Reshaping a minibinder against a Pasteurellaceae lipoprotein

We began with a minibinder of 64 residues, three helices and a strand, set against a lipoprotein from Pasteurellaceae. Its second helix lay across the target's sheet, and its strand paired with a target strand. All complexes here were modelled, so structures and binding outcomes alike are predictions, not measurements.

The target sequence: MQKFKTALMATMIIGLFACTPSQSPKITQHKPQVGYLKENISQAELNNPKNYKRYSYYCKNFATDDGSYLATYFPLWSESRKQENFGIYFQLDGGKSYPFDHIANINLNARGTKFEVRYRSYQPIEGSYVELMAREFKSTYYKNGMPWLECREG

The starting binder: MTLAEKAEKARAKLRERFKNPHVLSHLEHILERAKLDEEQQRKLVEALLEAFDNDEDFSFEIDI

Predicted complex (target, then binder):
Amino acid sequence: MQKFKTALMATMIIGLFACTPSQSPKITQHKPQVGYLKENISQAELNNPKNYKRYSYYCKNFATDDGSYLATYFPLWSESRKQENFGIYFQLDGGKSYPFDHIANINLNARGTKFEVRYRSYQPIEGSYVELMAREFKSTYYKNGMPWLECREG
Amino acid sequence: MTLAEKAEKARAKLRERFKNPHVLSHLEHILERAKLDEEQQRKLVEALLEAFDNDEDFSFEIDI
């Protein structure tokens, strides 16, 4: 039987947790200074399957409906690299690769019908702050708080 | 049960419930990026497993 109490695990920032007593873990905040999250990471490093796993998306621009190709690169955290601070790299249409290095929250349910992760850039990407709301099968990118791209794995 | 065994059980639950393996990639990245110590990892993994056992929502916030 599914329980209707959502968000039983409380954090200070998840709204439903503020309304219920919960044993939800609050992760001690980590504010690593990541001076090696390079804006100029080489494509050869990103293409190395020992270092990154690549995901490909087809995206539509909310304002123009134009299509674009997005690659995201997830770092593989091997023993030789586990002391490093790597971000997820975002690359639109084969252009410059930008790190996403701020992770704000994760929401999911036990039934497997909801998965959401929010990522932010700490620094502007081409003059804009970009936020990603990643879901199981699609993701929405926001530019300065406004919907920008909706992407599906392709 | 060791932390490693609990983490593997949690991983198995996630693979069972979510069809896209990308879900696990996000979670693994977040755990490694956050540099959680063992006690923090245990609390997170145990809370996730409890949510699965109780068929409940799970959420947490992390600022890195």

Along that helix, binder His22, Ser25 and His26 met aromatic target residues, including Tyr55 and Phe74, while binder Leu27 and Ile30 leaned on target Ile106. In the strand, binder Phe58, Phe60 and Ile62 made backbone hydrogen bonds with target Leu108, Ile106 and Ala104. Each variant was built on the best design so far, the incumbent. Changed residues always belong to the binder, and the partners they touch to the target.

The first variant changed Arg33 to Ser, Glu61 to Asn and Ile64 to Gln. Arg33 had rested on target Trp77 and Ile103, Ile64 also met Ile103, and Glu61 made only glancing contact. The variant kept roughly the same predicted affinity and was not adopted. Ser33 had no steady partner, but new contacts, such as binder His26 with target Ala134, may have compensated.

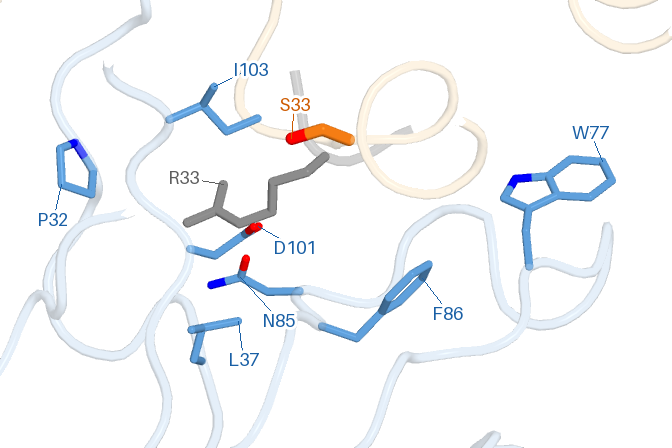
Arg33 to Ser near target Trp77 and Asp101, with the old side chain gray, the new one orange and target residues blue. Throughout, dashed lines are the polar contacts of just the one model drawn; some don't hold up in repeat predictions, and the text doesn't count them.

Next came Arg33 to Tyr, Leu44 to Phe, Glu61 to Trp and Ile62 to Leu. Leu44 and Ile62 had both touched target Ile27. Modelled engagement was sharply reduced. Tyr33 found Phe86 and Phe44 found Ile106, but Leu62 lost the backbone bond to Ala104, suggesting that the strand pairing had frayed.

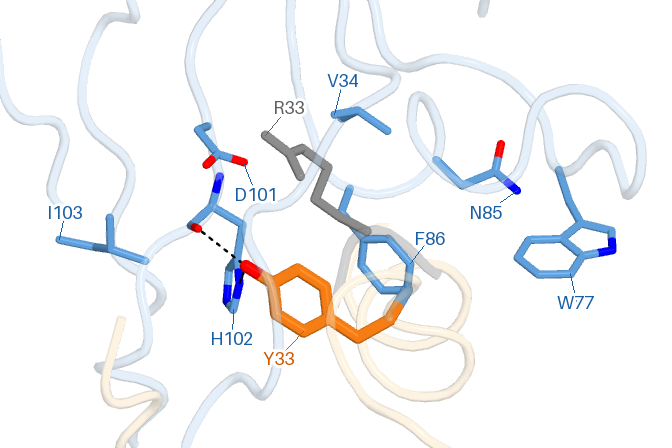
Arg33 to Tyr beside target Trp77, Phe86 and Ile103.

Phe18 to Met, Glu56 to Val, Asp57 to Gln and Ser59 to Gly came together. Phe18 had lain against target Phe115 and its neighbours, the others along Asn107 to Ala110. Compared with the incumbent, this binder showed a large loss of predicted affinity. No reliable pose emerged; a flexible glycine may have loosened the strand.

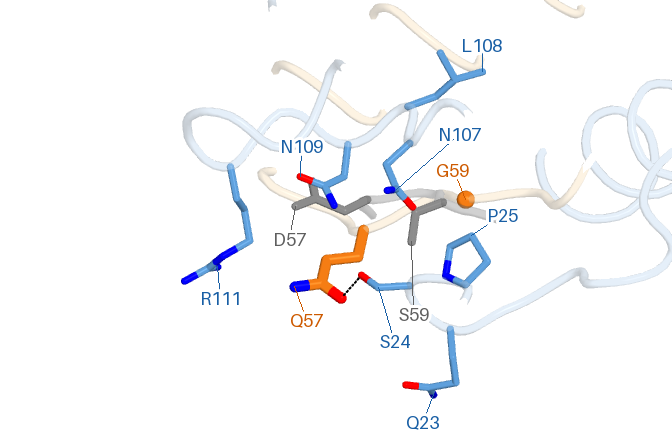
Asp57 to Gln and Ser59 to Gly near target Asn107 and Asn109.

Another variant combined Glu32 to Gln, Arg33 to Lys, Lys35 to Gln and Glu61 to Met. Glu32 and Arg33 had shared target Trp77, while Lys35 bonded to the backbone of Lys82 and Glu84. The model expected binding to fall steeply. It could not place the binder with confidence, leaving no contacts to explain why.

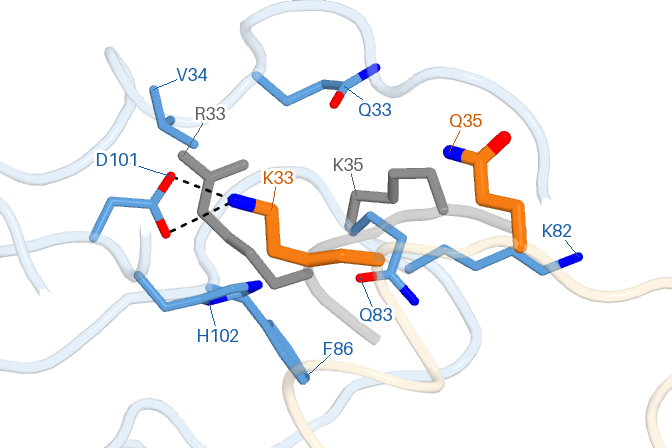
Arg33 to Lys and Lys35 to Gln near target Lys82 and Asp101.

Then came Lys19 to Arg, His26 to Ser and Asp57 to Asn. His26 had nestled among target Phe74, Phe115 and Val117, hydrogen bonding to Tyr119. This binder was predicted to underperform the incumbent badly. Its pose was uncertain, though serine would plausibly leave that hollow underfilled.

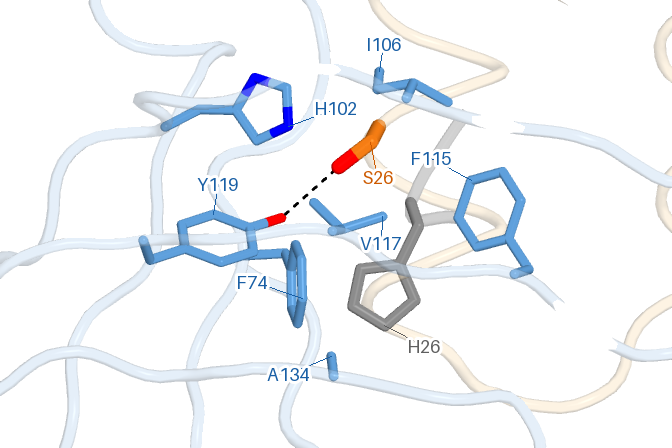
His26 to Ser among target Phe74, Phe115 and Tyr119.

Lys19 to Ala, Phe52 to Tyr and Phe58 to Trp altered residues that had touched target Glu136, Ala110 and Leu108, respectively. Computed binding trailed far behind the incumbent's. There was no dependable pose, so crowding by the larger aromatics remained a guess.

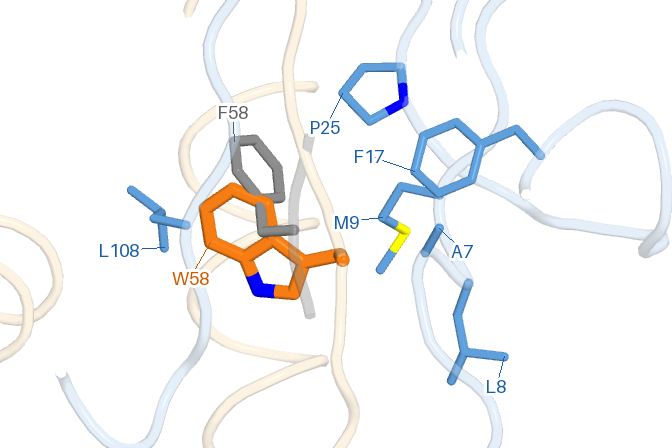
Phe58 to Trp, laid onto the earlier pose, near target Pro25 and Leu108.

Leu36 to Gln, Asp55 to Asn and Asp63 to Pro replaced partners of target Ile27, Arg111 and His102. The variant lost much of its predicted affinity and had no settled placement. Proline lacks a backbone amide hydrogen and may have distorted the strand.

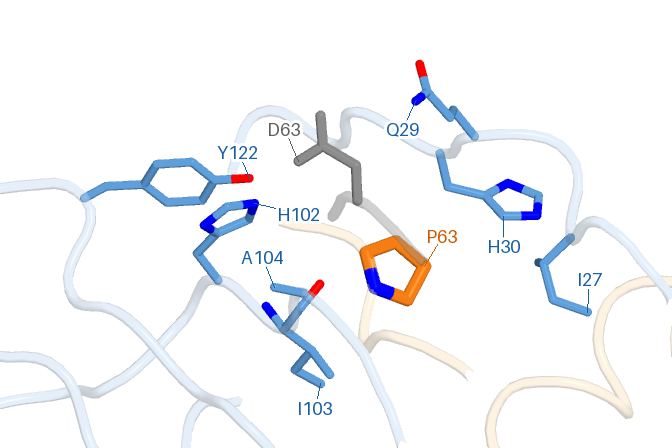
Asp63 to Pro, laid onto the earlier pose, near target Gln29 and His102.

The next changes were Leu14 to Gln, Phe18 to Leu and Arg33 to Ile. Leu14 had only grazed target Leu108, whereas Phe18 met Phe115 and Arg33 met Trp77. Predicted engagement dropped far below the incumbent's. The pose was unresolved; perhaps a polar residue at position 14 disturbed the binder's own core.

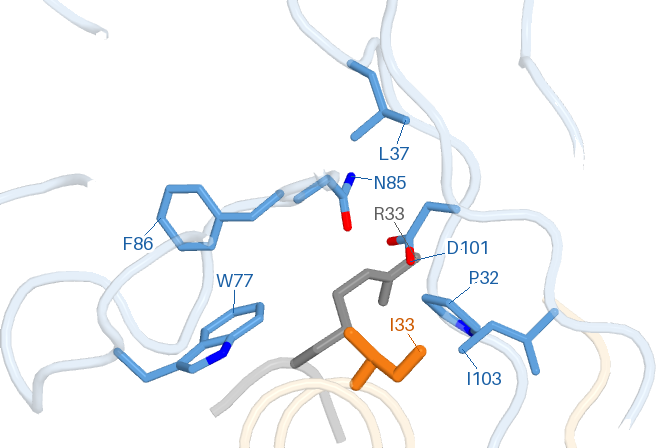
Arg33 to Ile near target Trp77, Asp101 and Ile103.

Arg17 to Glu, Phe52 to Pro, Asp55 to Glu and Asp57 to Ile followed. Arg17 and Phe52 had contacted target Ala110, and Asp55 lay against Arg111. Relative to the incumbent, the binder showed a severe loss of computed affinity. The pose shifted, with Glu17 on Gly112 and Glu55 disengaged. Proline in the third helix was a plausible contributor.

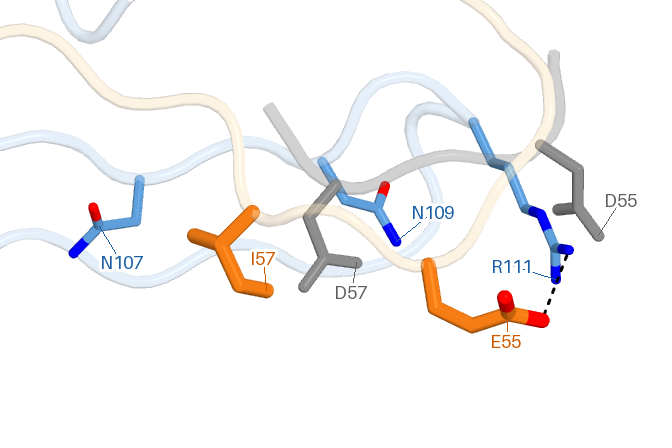
Asp57 to Ile and Asp55 to Glu near target Asn109 and Arg111, with the old binder laid onto the new pose.

Consider Ser25 to Ile, Ala47 to Met and Ile62 to Val. Ser25 had hydrogen bonded to target Tyr55, Ala47 sat against Pro25, and Ile62 paired with Ala104. Binding was expected to fall a long way. Ile25 kept the packing without the hydrogen bond, and Val62 bonded to His102 in a shifted pose. Methionine may have been too bulky for alanine's place.

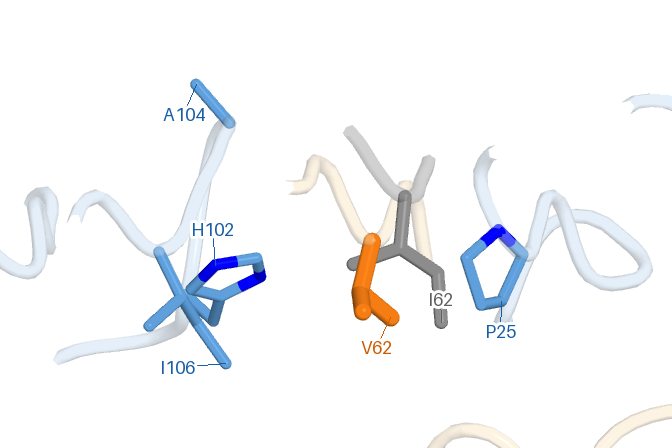
Ile62 to Val near target His102 and Ala104, with the old binder laid onto the new pose.

Val23 to Ser came with Ala34 to Thr and Glu56 to Met. Val23 had touched target Phe115 and Glu136, Ala34 had no steady partner, and Glu56 paired with Ala110. In the model, this binder greatly underperformed the incumbent. Thr34 gained a backbone bond to Gln29, but the Ala110 pairing and several Glu136 contacts vanished, suggesting looser loops.

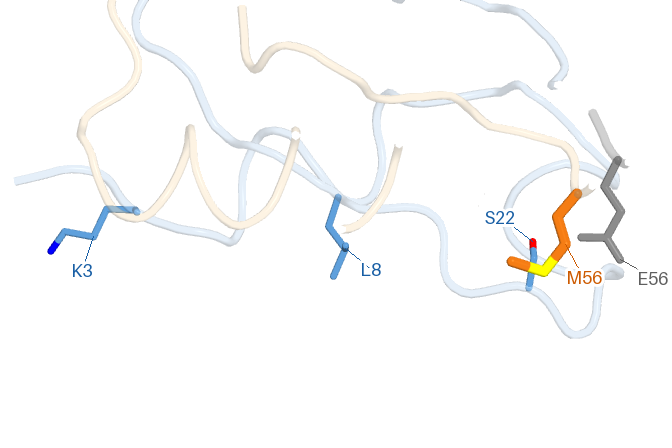
Glu56 to Met with target Lys3, Leu8 and Ser22.

Lys19 to Gln, Leu44 to Pro and Phe52 to Leu replaced partners of target Glu136, Ile27 and Ala110. Predicted binding lagged far behind the incumbent's. Those contacts faded or disappeared as the binder moved, possibly because proline disrupted the third helix.

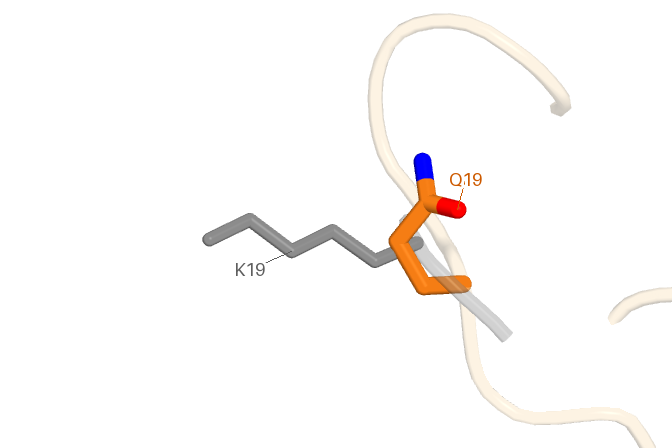
Lys19 to Gln, with the old binder laid onto the new pose.

Next were His22 to Arg, Ala34 to Ser and Gln41 to Arg. His22 had lain against target Tyr55, Tyr57 and Phe74, hydrogen bonding to Tyr57 and Glu153; the other two had no steady partners. The variant gained predicted affinity and became the incumbent, carrying all three changes forward. Arg22 kept both tyrosines and formed a salt bridge with Glu153, Ser34 made a backbone bond to Gln29, and Arg41 stayed free. A flat, positive group suits aromatic rings beside a carboxylate, which made Arg22 a likely contributor, although no variant isolated it.

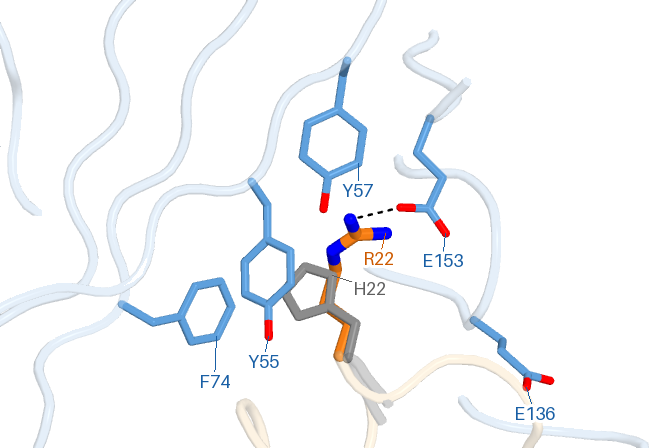
His22 to Arg among target Tyr55, Tyr57 and Glu153.

On that background came Arg17 to Gln, Arg22 to Tyr, Leu27 to Arg and Gln40 to Lys. Arg22 had held the salt bridge, and Leu27 had rested on target Ile106 and Phe115. Modelled engagement was greatly reduced, with no trustworthy pose. Removing an ion pair and pushing a charge into a greasy patch could both have hurt.

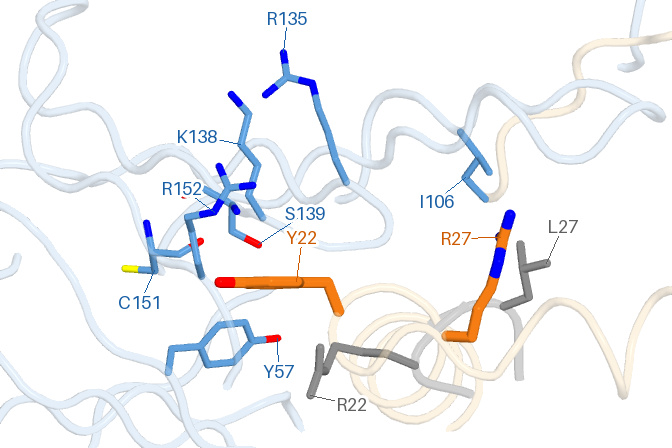
Arg22 to Tyr and Leu27 to Arg, laid onto the earlier pose, near target Tyr57 and Ile106.

Another variant carried Ala12 to Glu, Glu32 to Tyr and Asp63 to Glu. Ala12 had no steady partner, Glu32 touched target Trp77, and Asp63 now only brushed His102 and nearby residues. Against the incumbent, the binder showed a loss of predicted affinity. Glu63 gained a salt bridge with Lys26 and backbone bonds with Ile27 and Gln29. However, Tyr32 left Trp77 and binder Phe18 lost packing, which may have outweighed those gains.

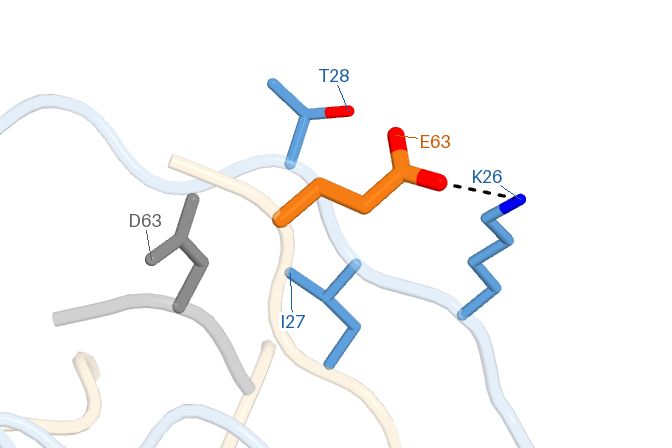
Asp63 to Glu near target Lys26, Ile27 and Thr28, with the old binder laid onto the new pose.

Ile30 to Val, Glu32 to Ala, Leu48 to Ile and Phe58 to Arg followed. Ile30 had touched target Ile103, Ile106 and Tyr119, and Phe58 covered Pro25 and Leu108. The model expected binding to fall sharply. Val30 retained only Ile106, and Arg58 kept its backbone bond without the packing, suggesting that hydrophobic coverage mattered alongside strand pairing.

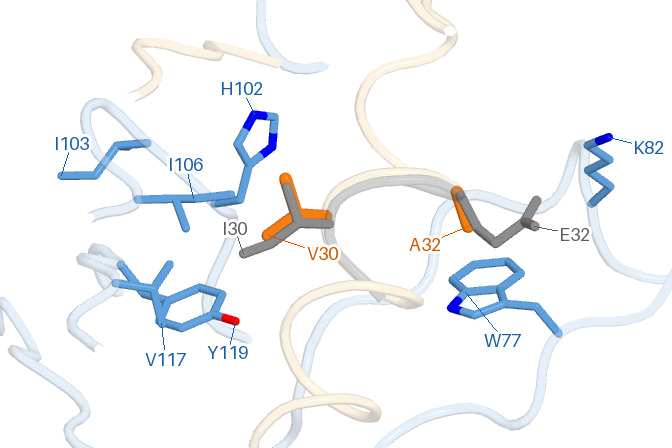
Ile30 to Val and Glu32 to Ala near target Trp77, Ile103 and Ile106.

Then came Leu14 to Phe, Phe18 to Trp, Leu27 to His and Phe60 to Tyr. Phe18 and Leu27 had shared target Phe115, while Phe60 lay on Ile27 and Ile106. This binder was predicted to perform far below the incumbent. It could not be placed reliably; added bulk and polarity may have spoiled close hydrophobic packing.

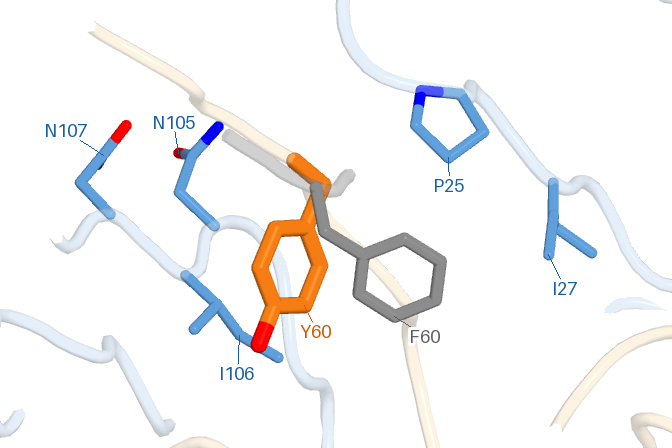
Phe60 to Tyr, laid onto the earlier pose, near target Ile27 and Ile106.

Glu32 to Tyr, Arg33 to Tyr, Asp63 to Glu and Ile64 to Tyr came together. In the incumbent, Glu32 and Arg33 touched target Trp77, Arg33 formed a salt bridge with Asp101, Asp63 made light contact, and Ile64 met Val34 and Ile103. Predicted binding surpassed the incumbent's, and all four changes were carried forward. Tyr32 lay on Trp77, while Tyr33 and Tyr64 both pressed against Ile103 and hydrogen bonded to its backbone. Glu63 again bridged to Lys26 and paired with Ile27 and Gln29. Tyrosine's ring and hydroxyl plausibly suited this partly polar surface. Yet every change except Ile64 to Tyr had appeared in a losing variant, and binder Phe18 lost packing here too, so the benefit may have depended on the combination.

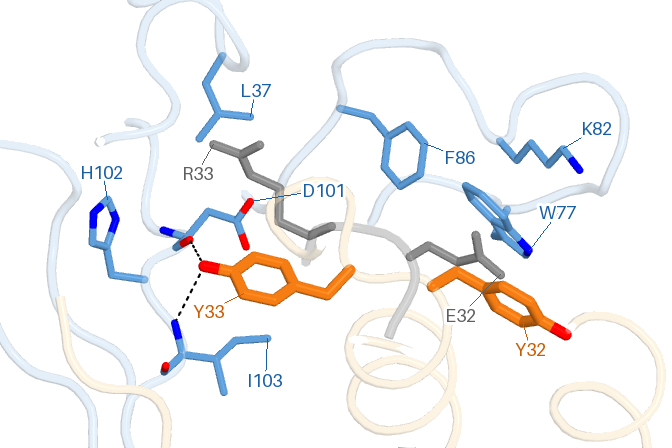
Arg33 to Tyr and Glu32 to Tyr near target Trp77, Asp101 and Ile103.

Next came Lys35 to Arg, Phe60 to Ile and Ile62 to Phe. Lys35 had made a backbone bond to target Gln29, Phe60 covered Pro25, Ile27 and Ile106, and Ile62 touched Ile103. The variant lost predicted affinity. Phe62 reached more widely, but Arg35 lost the Gln29 bond and Ile60 stopped packing against Ile106, apparently a poor trade.

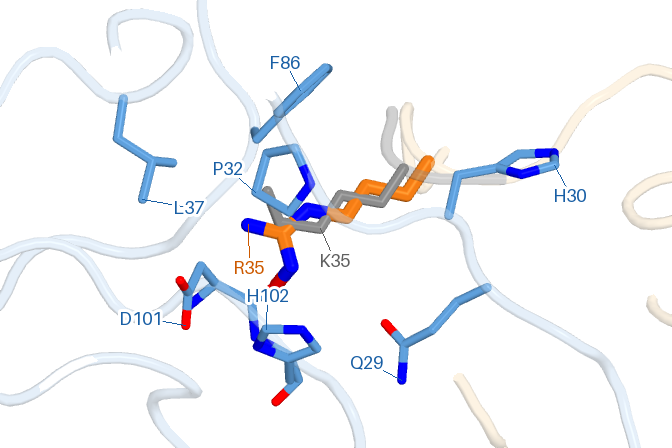
Lys35 to Arg near target Gln29, Pro32 and Asp101.

The best design overall therefore carried His22 to Arg, Glu32 to Tyr, Arg33 to Tyr, Ala34 to Ser, Gln41 to Arg, Asp63 to Glu and Ile64 to Tyr. Its predicted binding was far better than the starting design's, with a confidently modelled interface.

Its sequence: MTLAEKAEKARAKLRERFKNPRVLSHLEHILYYSKLDEEQRRKLVEALLEAFDNDEDFSFEIEY

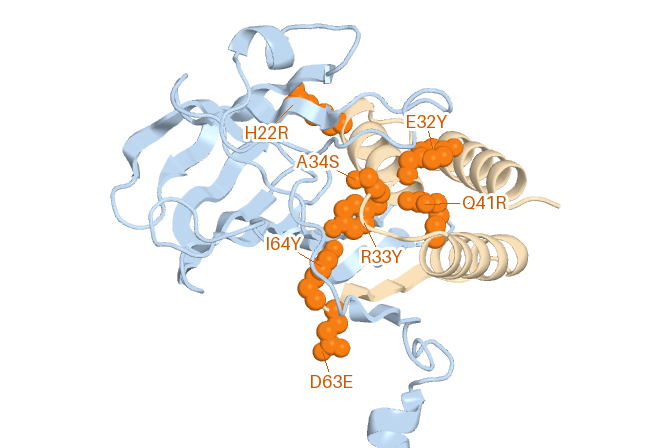
The final complex, with the target pale blue, the binder pale orange and the changed side chains as orange spheres.

So what does this target want? Along the binder's second helix, the predictions favor arginine at 22, beside target Tyr55, Tyr57 and Glu153; histidine at 26, among the target's aromatic rings; and hydrophobic side chains at 23, 27 and 30, over the surface around target Phe115 and Ile106. They favor a binder strand paired on both sides, with phenylalanines at 58 and 60, isoleucine at 62 and glutamate at 63 facing target Lys26. That glutamate was favored in company with tyrosines at 32, 33 and 64, around target Trp77 and Ile103.

The predictions argue against proline in the binder's third helix or strand, charges on its hydrophobic face, and smaller side chains at 26 or 30. Because changes always came in groups, these remain inferences. And since several losing variants gained contacts, any new interaction should be weighed against what the rest of the interface gives up.